Target, a DUF503 family protein from Fundicoccus ignavus: MVMQMFVIAVRIELIIDEAFSLKDKRSIVKSMLVKLQQKFKLSGAEVDRLDQVNAATIGLAIVANDLRYAQSVLQKAVNFIDISYPIEIISIEWLDGVGEYD

Starting antibody Fv, numbered sequentially along each chain: VH: EVQLVESGGGVVQPGGSLRLSCAASGFTFSDHAMHWVRQAPGKGLEWVSVITAEGGFTYYADSVKGRFSISRDDSKNSLYLQMNSLRTEDTALYYCAKYLFQVSFRNNSYYEALDVWGQGTTVTVSS VL: QSVLTQPPSASGTPGQRVTISCSGSSSNIGRYSVNWYQQLPGTAPKLLIYSNNKRPSGVPDRFSGSKSGTSASLAISGLQSEDEADYYCAALGGIKSWVFGGGTKLTVL

Structure prediction before any mutation:
Amino acid sequence: MVMQMFVIAVRIELIIDEAFSLKDKRSIVKSMLVKLQQKFKLSGAEVDRLDQVNAATIGLAIVANDLRYAQSVLQKAVNFIDISYPIEIISIEWLDGVGEYD
Amino acid sequence: EVQLVESGGGVVQPGGSLRLSCAASGFTFSDHAMHWVRQAPGKGLEWVSVITAEGGFTYYADSVKGRFSISRDDSKNSLYLQMNSLRTEDTALYYCAKYLFQVSFRNNSYYEALDVWGQGTTVTVSS
Amino acid sequence: QSVLTQPPSASGTPGQRVTISCSGSSSNIGRYSVNWYQQLPGTAPKLLIYSNNKRPSGVPDRFSGSKSGTSASLAISGLQSEDEADYYCAALGGIKSWVFGGGTKLTVL
């Protein structure tokens, strides 16, 4: 029997409204990533724009045995960011290059 | 069924205060940002305020900033608007509205809307 | 004065096609998607169109929307007497803040 394993990721470009210093921005991003891990059990990091006060690039990833489930969790995670934080999502890139095992 | 029911409207004098409530049912209230929108008699819609989920962040229209305070109690599925230093131009029907944000994998798109509105509660500010 | 500009009124006869325009700027319609709301007399606004041209469940396909640049349009084909209402366009005008058109009163003759 071939076991199905999916690893999917999303890259999200954000504008952050309530940041007045790099310290403020990093505090918001850290809070966001901690809550995403706690709520959705996913991996997350700030992956670009680390030195910008009002912008961040966030990467999120999940491993699952069902592609639709994995996509649903990532959709809910992105929704959670938008509804919970003083941010604007300006782009979302789904990273499809992660394979399944045979 | 998703429902929003506003209450707490009334007649007050200029400079007075009033607290509006919005009771929510039929959805997971804590998973949604919530808005107040008002409509003066015979006029159009005017956005008033928003509170994000988890109660973290609030925004206000310039016309009410410093006088109005939005809050929520997720344990009671309730949204509130505290209105202080009321003016005659605050006279309106006040709606609460549910914020919807959705992401689509198919086309890397997302959309937002105020998808469900209550019936409103009337605030009249007059001498 | 509303941030988005709509004609104050529109009219048509049953079966006709009517369009309602909405004009904004680069900071709202030019950047964000457009929603449309229907407000029947004495009732709350109801979401009619979202994401420029999508219909919520239960909205007839005779309602359609479009967006071009900083302008948007609502079209109603096969006009019916129950379509008599006020129609508002809306978009975000900044992070989590909404702007509305002044509304268009549609009369079905």
């Amino acid at each position: 029997m071939v076991m199905q394993m999916f690893v999917i990721a999303v890259r999200i470009e954000l504008i952050i409204d309530e940041a007045f210093s790099l310290k403020d921005k990093r505090s918001i991003v850290k809070s966001m990533l901690v809550k995403l891990q706690q709520k959705f059990k996913l991996s997350g990091a700030e992956v670009d724009r680390l030195d910008q006060v009002n912008a961040a690039t966030i990467g999120l990833a999940i491993v699952a045995n069902d592609l639709r489930y994995a996509q649903s969790v990532l959709q809910k995670a992105v929704n959670f960011i938008d509804i919970s934080y003083p941010i604007e999502i300006i782009s979302i890139e789904w990273l499809d290059g992660v394979g399944e095992y045979d | 069924e998703v429902q929003l029911v506003e209450s707490g409207g009334g007649v007050v004098q200029p400079g007075g205060s009033l607290r509006l409530s919005c009771a929510a049912s039929g959805f997971t209230f804590s998973d949604h940002a919530m808005h107040w929108v008002r409509q003066a008699p015979g006029k159009g819609l005017e956005w008033v305020s928003v509170i994000t989920a988890e109660g973290g962040f609030t925004y206000y229209a310039d016309s009410v900033k410093g006088r109005f305070s939005i809050s929520r109690d997720d344990s009671k599925n309730s949204l509130y608007l505290q209105m202080n230093s009321l003016r005659t131009e605050d006279t309106a029907l006040y709606y609460c509205a549910k914020y919807l944000f959705q992401v689509s994998f198919r086309n890397n798109s997302y959309y937002e809307a105020l998808d469900v509105w209550g019936q409103g509660t009337t605030v009249t500010v007059s001498s | 004065q509303s941030v988005l500009t709509q004609p104050p009124s529109a009219s048509g006869t049953p079966g006709q096609r009517v369009t309602i325009s909405c004009s904004g700027s680069s900071s709202n319609i030019g950047r964000y998607s457009v929603n449309w709301y229907q407000q029947l007399p004495g009732t709350a606004p109801k979401l009619l169109i979202y994401s420029n041209n999508k219909r919520p469940s239960g909205v007839p396909d005779r309602f359609s929307g479009s967006k071009s640049g900083t302008s948007a349009s609502l079209a109603i084909s096969g006009l019916q007497s129950e379509d008599e209402a006020d129609y508002y366009c809306a978009a975000l005008g900044g992070i989590k803040s909404w702007v509305f058109g002044g509304g268009t009163k549609l009369t079905v003759l």

All structures and outcomes here are computed, not measured, and real binding may differ.

## Variant 1

Is there any binding benefit from heavy-chain E54G, F101M and V103A with light-chain I95T?

Result: None; they are a large predicted liability. Heavy-chain E54 originally pairs with target K35, while the other three positions make nonpolar contacts that include target V78, I87, I89 and W94. The variant cannot be placed reliably, perhaps because it sheds both charge and hydrophobic bulk.

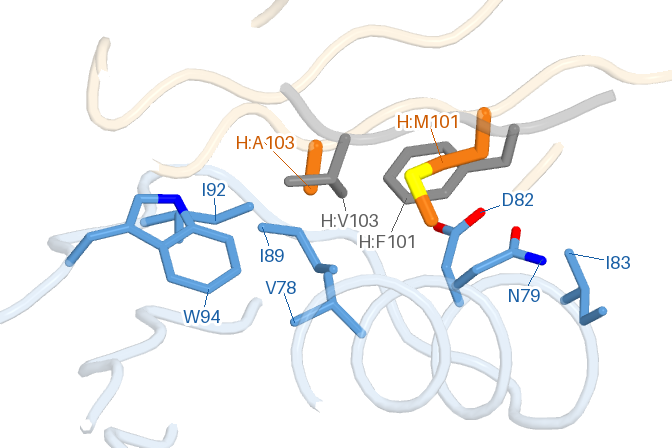
Heavy-chain F101M and V103A near target V78, I89 and W94, with old side chains gray, new ones orange and target residues blue. The close-ups each come from a single predicted structure, whose polar contacts are dashed; the text goes by what most predictions agree on, which may be fewer bonds.

## Variant 2

Does a variant with heavy-chain A53S and Y59L bind better or worse than the parent sequence?

Result: Worse; predicted binding drops. In the parent, heavy-chain A53 rests against target I83, their backbones hydrogen-bonded, and heavy-chain Y59 lies on target P86. No dependable structure emerges, but added polarity and a missing ring may suit these nonpolar partners poorly.

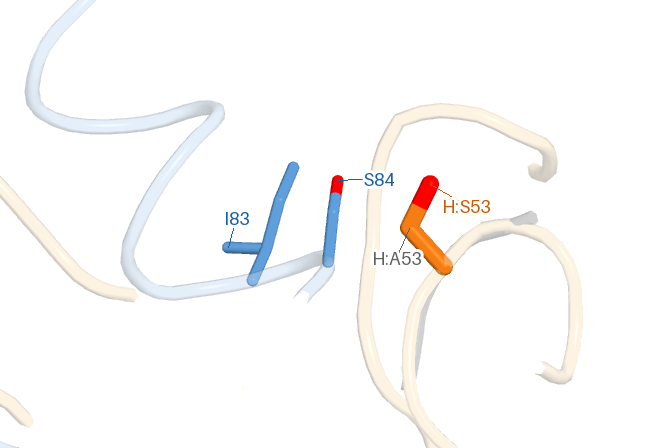
Heavy-chain A53S beside target I83 and S84.

## Variant 3

Is heavy-chain Y99W with light-chain R31Q likely to harm binding?

Result: Yes, severe harm is predicted. Tryptophan lacks the hydroxyl that tyrosine offers target D82, and glutamine cannot reproduce arginine's salt bridge to target E88. Either loss could matter, though the new contacts are uncertain.

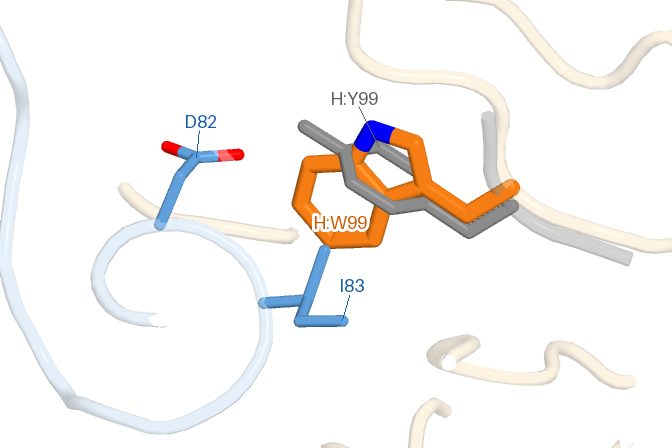
Heavy-chain Y99W beside target D82 and I83.

## Variant 4

Is binding lost with heavy-chain E54Q, Y99R and F105I plus light-chain K96H?

Result: Yes, modelled binding declines sharply. The original residues supply salt bridges to target K35 and D82, a hydrogen bond to D82 and a ring against target W94. With so much altered and no trustworthy placement, no single replacement can be blamed.

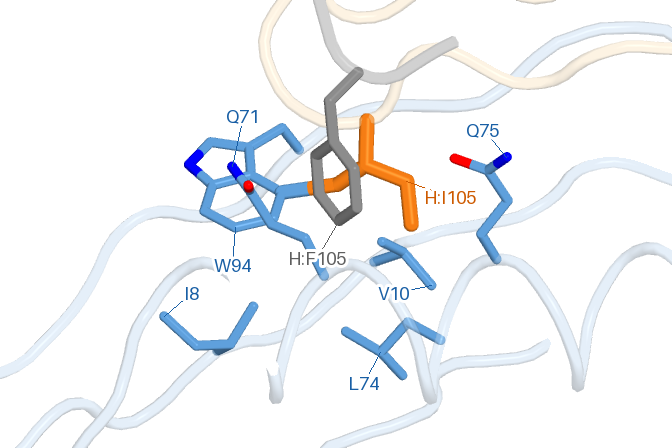
Heavy-chain F105I near target Q71, Q75 and W94.

## Variant 5

If I introduce heavy-chain S104D and F105Y, does binding go down?

Result: No, it is predicted to go up, and both replacements enter the parent sequence. Tyrosine keeps phenylalanine's packing against target Q71 and W94 and adds a hydrogen bond to target D96, a natural partner for its hydroxyl. Heavy-chain position 104 only grazes the target before and after, while the backbone hydrogen bond of heavy-chain V103 moves from target Q75 to N79. The hydroxyl is a plausible contributor, but neither replacement is tested alone.

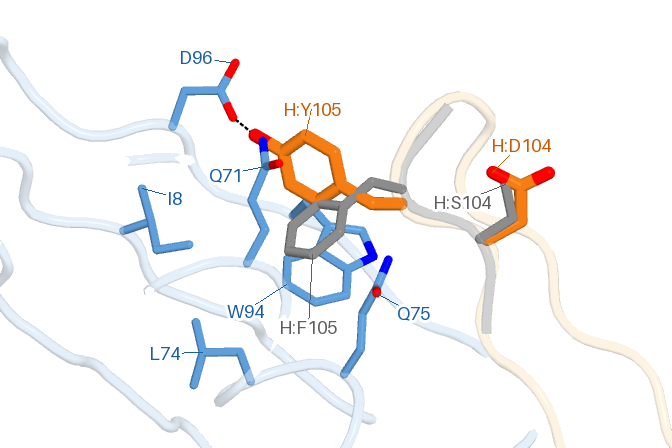
Heavy-chain F105Y and S104D near target Q71, Q75, W94 and D96.

## Variant 6

What is the binding outcome of heavy-chain E54D and D104S?

Result: A predicted reduction. The shorter aspartate still pairs with target K35 but gives up contact with target F80. The restored serine gains a backbone hydrogen bond to target W94, yet heavy-chain V103 loses its packing there, and heavy-chain E112 approaches the similarly negative target D82. Lost packing and repulsion may outweigh the new bond.

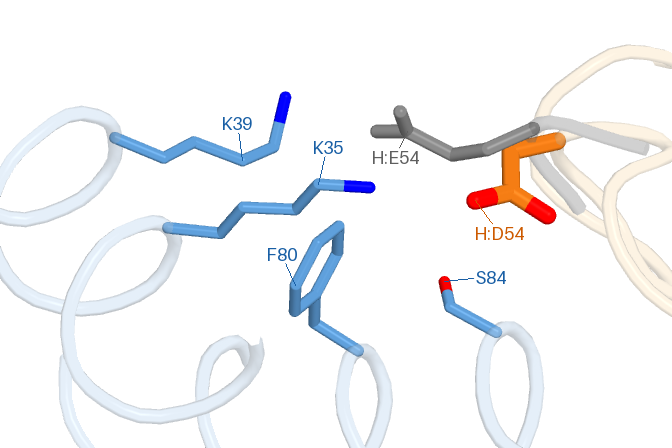
Heavy-chain E54D near target K35 and F80.

## Variant 7

Do heavy-chain T52I and D104N bring any binding benefit?

Result: None; the predicted cost is large. Threonine hydrogen-bonds to the backbone of target S84, which an isoleucine side chain cannot do, whereas heavy-chain D104 has little contact to lose. The complex is too uncertain to establish a cause.

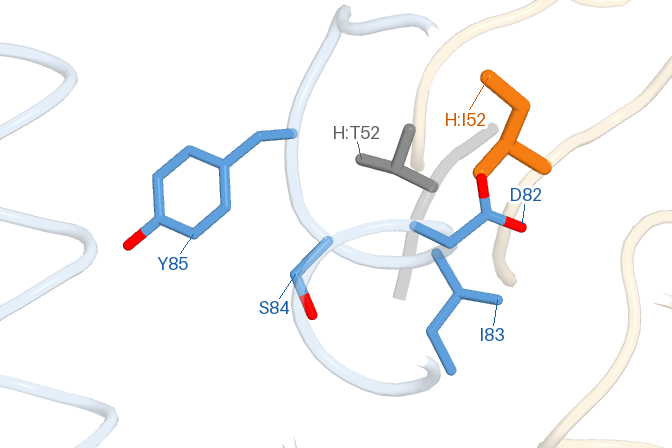
Heavy-chain T52I near target I83, S84 and Y85.

## Variant 8

Would a variant with heavy-chain A33Y, A53G and N108F plus light-chain R31N bind better or worse?

Result: Much worse, by prediction, with no reliable binding arrangement. Heavy-chain A33 and N108 only skim the target, and large rings may not fit there. The other replacements remove a methyl group against target I83 and the charge that pairs with target E88.

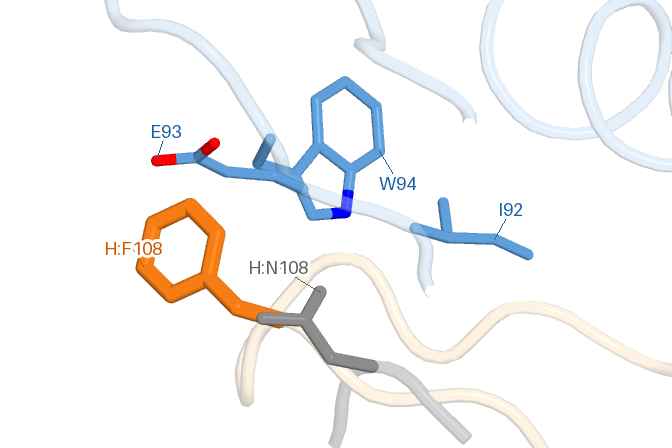
Heavy-chain N108F beside target I92, E93 and W94.

## Variant 9

Are heavy-chain D31A and A53W likely to be harmful?

Result: Yes, they are expected to be very harmful. Heavy-chain D31 merely brushes target I83, but heavy-chain A53 sits close enough to bond with it backbone to backbone. Tryptophan may be too bulky for that approach, although no convincing structure is available to show it.

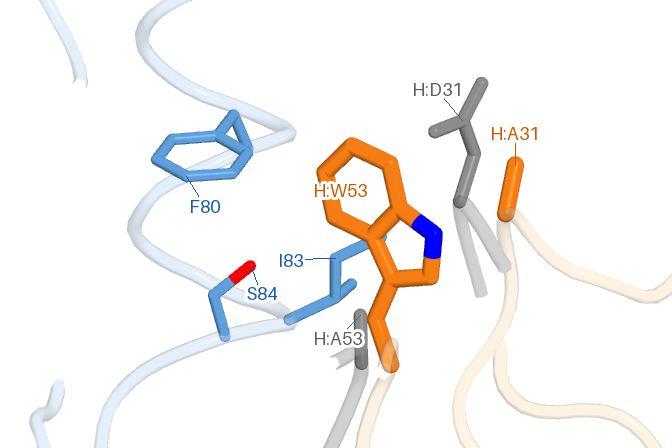
Heavy-chain A53W and D31A near target F80, I83 and S84.

## Variant 10

Is binding lost with heavy-chain Y59W and light-chain K96S?

Result: Yes, computed binding declines. Tryptophan stays against target P86 and gains a hydrogen bond to target D17. Serine, however, keeps neither lysine's salt bridge to target D82 nor its hydrogen bonds to the backbone of target D82 and I87. Heavy-chain E112 also ends up near target D82, so the missing positive charge may leave repulsion unbalanced.

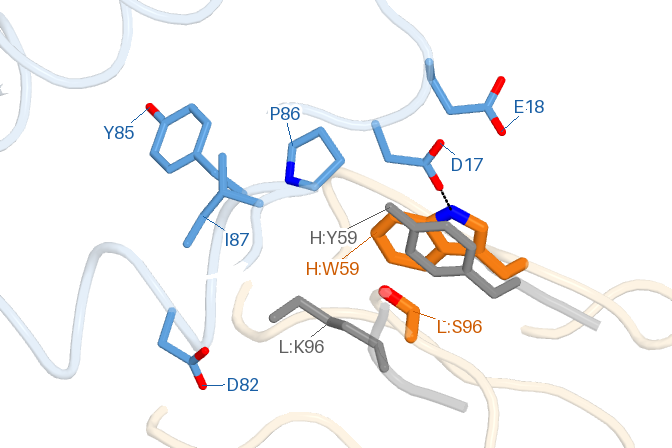
Heavy-chain Y59W and light-chain K96S near target D17, D82, P86 and I87.

## Variant 11

If I introduce heavy-chain V103Q and light-chain K96M, does binding go down?

Result: Yes, predicted binding drops steeply. Glutamine retains valine's contact with target V78 and I92 but not W94, and puts a polar group on a hydrophobic patch. Methionine approaches lysine's length yet loses its bonds to target D82 and I87, suggesting that the charged tip matters. Heavy-chain Y105 also loses its bond to target D96.

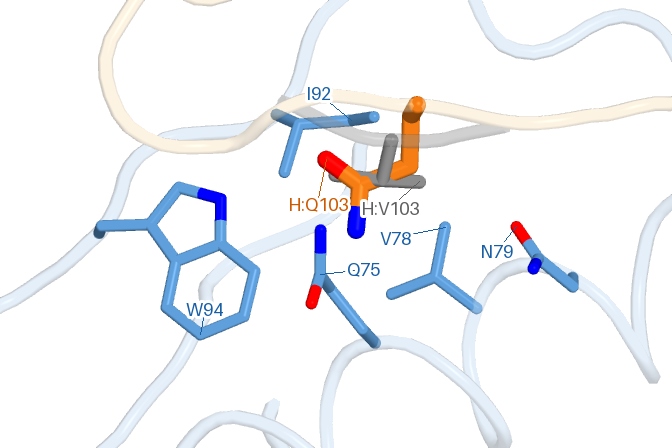
Heavy-chain V103Q near target V78, I92 and W94.

## Variant 12

What is the binding outcome of heavy-chain T52I and N108G with light-chain Y32R and I95L?

Result: A large predicted reduction. In the parent sequence, heavy-chain T52 bonds to target S84, light-chain Y32 bonds to target E88, and light-chain I95 fits against target D17, I87 and E88. Heavy-chain N108 is peripheral. The variant's placement is unresolved, so it is unclear which disturbance matters most.

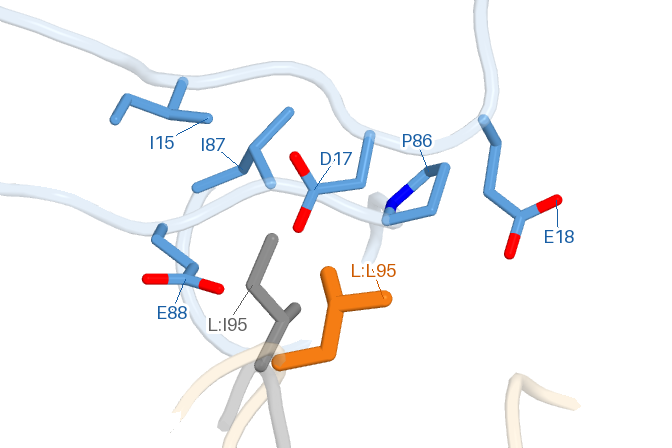
Light-chain I95L near target D17, I87 and E88.

## Variant 13

Is there any binding benefit from heavy-chain Y105F and light-chain I95R?

Result: None; the pair is a predicted liability. Phenylalanine stays on target W94 but loses the hydrogen bond to target D96. Arginine trades isoleucine's packing for a salt bridge to target E18 and a backbone hydrogen bond to target E88, while heavy-chain T52 loses hold of target S84. The new polar contacts apparently fail to cover the losses.

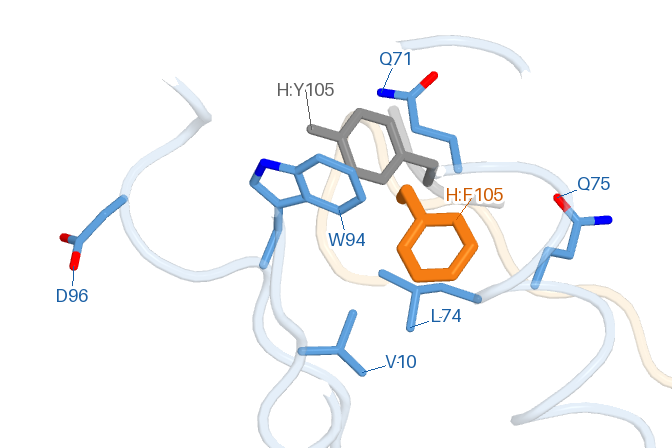
Heavy-chain Y105F near target L74, Q75, W94 and D96.

## Variant 14

Does binding get better or worse with heavy-chain A53S, Y59L and F101W plus light-chain R31Y?

Result: Far worse, as modelled. The first two replacements already fare poorly together in variant 2. Here, tryptophan may also crowd phenylalanine's site among target V78, N79, D82 and I89, and tyrosine cannot form a salt bridge with target E88. The new contacts cannot be assigned reliably.

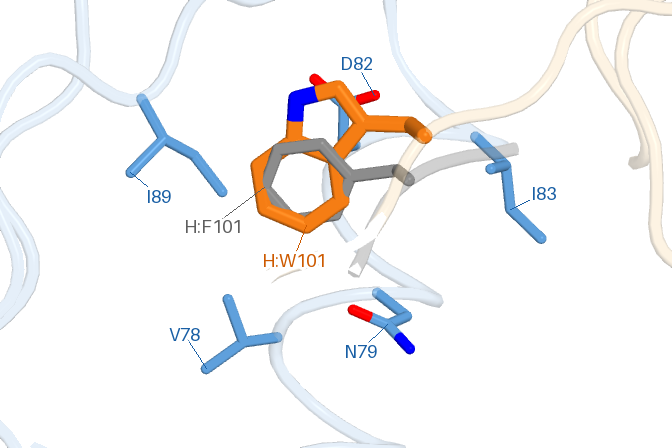
Heavy-chain F101W near target V78, N79, D82 and I89.

## Variant 15

Are heavy-chain T52I and F57K likely to harm binding?

Result: Yes, substantial harm is expected, and the binding geometry is uncertain. Threonine's hydroxyl is removed beside target S84, and a flexible, charged chain replaces the ring lying on target Y85 and P86. Lysine probably covers that surface poorly, but its effect is not isolated.

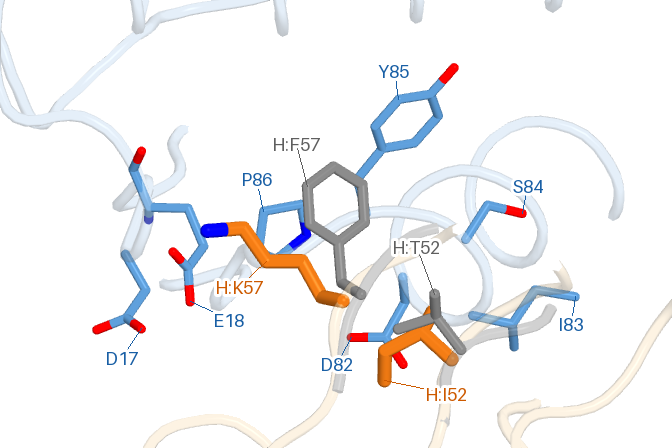
Heavy-chain F57K and T52I, overlaid on the parent's pose, near target E18, S84, Y85 and P86.

## Variant 16

Is binding lost with heavy-chain T52L and R106G?

Result: No, a large gain is predicted, and both replacements join the parent sequence. Leucine gives up threonine's hydrogen bond but packs against target Y85 as well as S84. That bond therefore seems dispensable, and the poor T52I variants may reflect isoleucine's branching near the backbone or their accompanying replacements.

Heavy-chain R106 has no lasting contact, and glycine only brushes target W94, but its neighbors engage further. Heavy-chain Y105 gains packing on target I8 and a backbone hydrogen bond to target Q75, and heavy-chain N107 gains one to target W94. Glycine may let the loop settle closer, though the credit belongs to the pair.

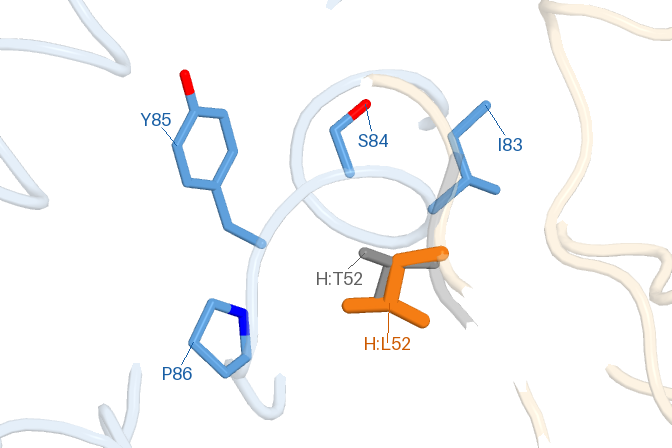
Heavy-chain T52L beside target S84 and Y85.

## Variant 17

If I introduce heavy-chain Y105N and light-chain R31N, does binding go down?

Result: Yes, it is expected to drop. The heavy-chain asparagine keeps contact with target Q71 but loses the ring's packing against I8, Q75 and W94. The light-chain asparagine loses the salt bridge to target E88. New contacts between heavy-chain N108 and target I92 do not appear to compensate.

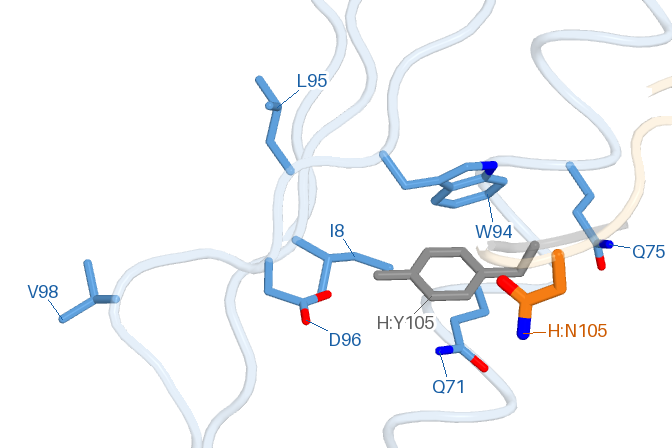
Heavy-chain Y105N near target I8, Q71, Q75 and W94.

## Variant 18

What is the binding outcome of heavy-chain E54D and F57Y with light-chain L92K and S97I?

Result: A predicted improvement, and all four are kept. Aspartate preserves the salt bridge to target K35 while shedding packing on F80 and S84, and tyrosine covers target Y85 and P86 as phenylalanine does. Neither light-chain position contacts the target consistently before or after, and heavy-chain Y110 loses its hold on target I89. These contacts do not explain the gain.

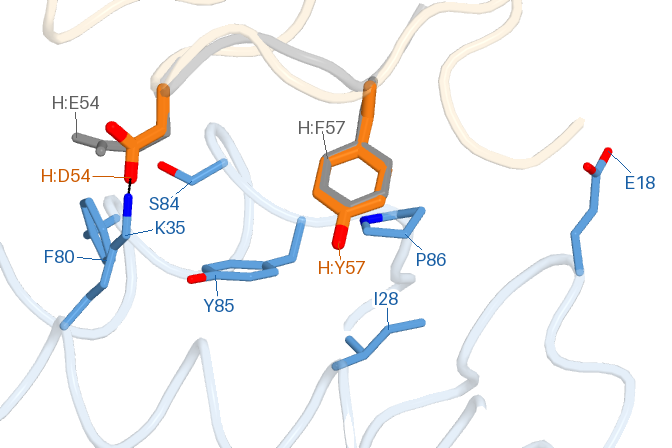
Heavy-chain F57Y and E54D near target K35, F80, Y85 and P86.

## Which design is best overall?

Variant 18 is predicted to bind far better than the start. It carries heavy-chain T52L, E54D, F57Y, S104D, F105Y and R106G, with light-chain L92K and S97I.

Its sequence: VH: EVQLVESGGGVVQPGGSLRLSCAASGFTFSDHAMHWVRQAPGKGLEWVSVILADGGYTYYADSVKGRFSISRDDSKNSLYLQMNSLRTEDTALYYCAKYLFQVDYGNNSYYEALDVWGQGTTVTVSS VL: QSVLTQPPSASGTPGQRVTISCSGSSSNIGRYSVNWYQQLPGTAPKLLIYSNNKRPSGVPDRFSGSKSGTSASLAISGLQSEDEADYYCAAKGGIKIWVFGGGTKLTVL

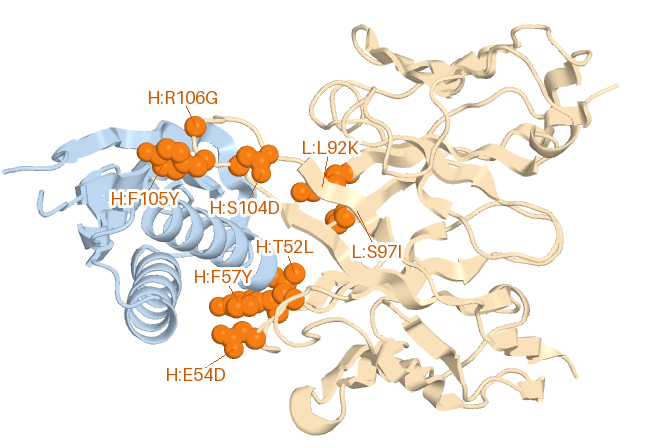
The whole final complex, with the target pale blue, the binder pale orange and side chains that differ from the start as orange spheres.

## What does this target want from a binder?

The predictions favor hydrophobic cover for target V78, I89, I92 and W94, supplied by heavy-chain F101, V103 and Y105, the last also bonding to target D96. Along target I83 to P86, they favor a small alanine at heavy-chain 53, an aromatic ring at 57, and leucine at 52, introduced together with glycine at 106.

They also favor complementary partners for the target's charges. Light-chain K96 and heavy-chain Y99 meet target D82, while light-chain R31 and Y32 meet target E88, with light-chain I95 packed alongside. Heavy-chain Y59 bonds to target D17, and either acidic residue at heavy-chain 54 pairs with target K35.

The predictions disfavor variants that remove the positive charge at light-chain 31 or 96, put isoleucine at heavy-chain 52, replace heavy-chain A53, F101 or V103, or drop the ring at heavy-chain 57, 59 or 105. Because every variant combines replacements, these preferences are inferred from patterns, not established one position at a time.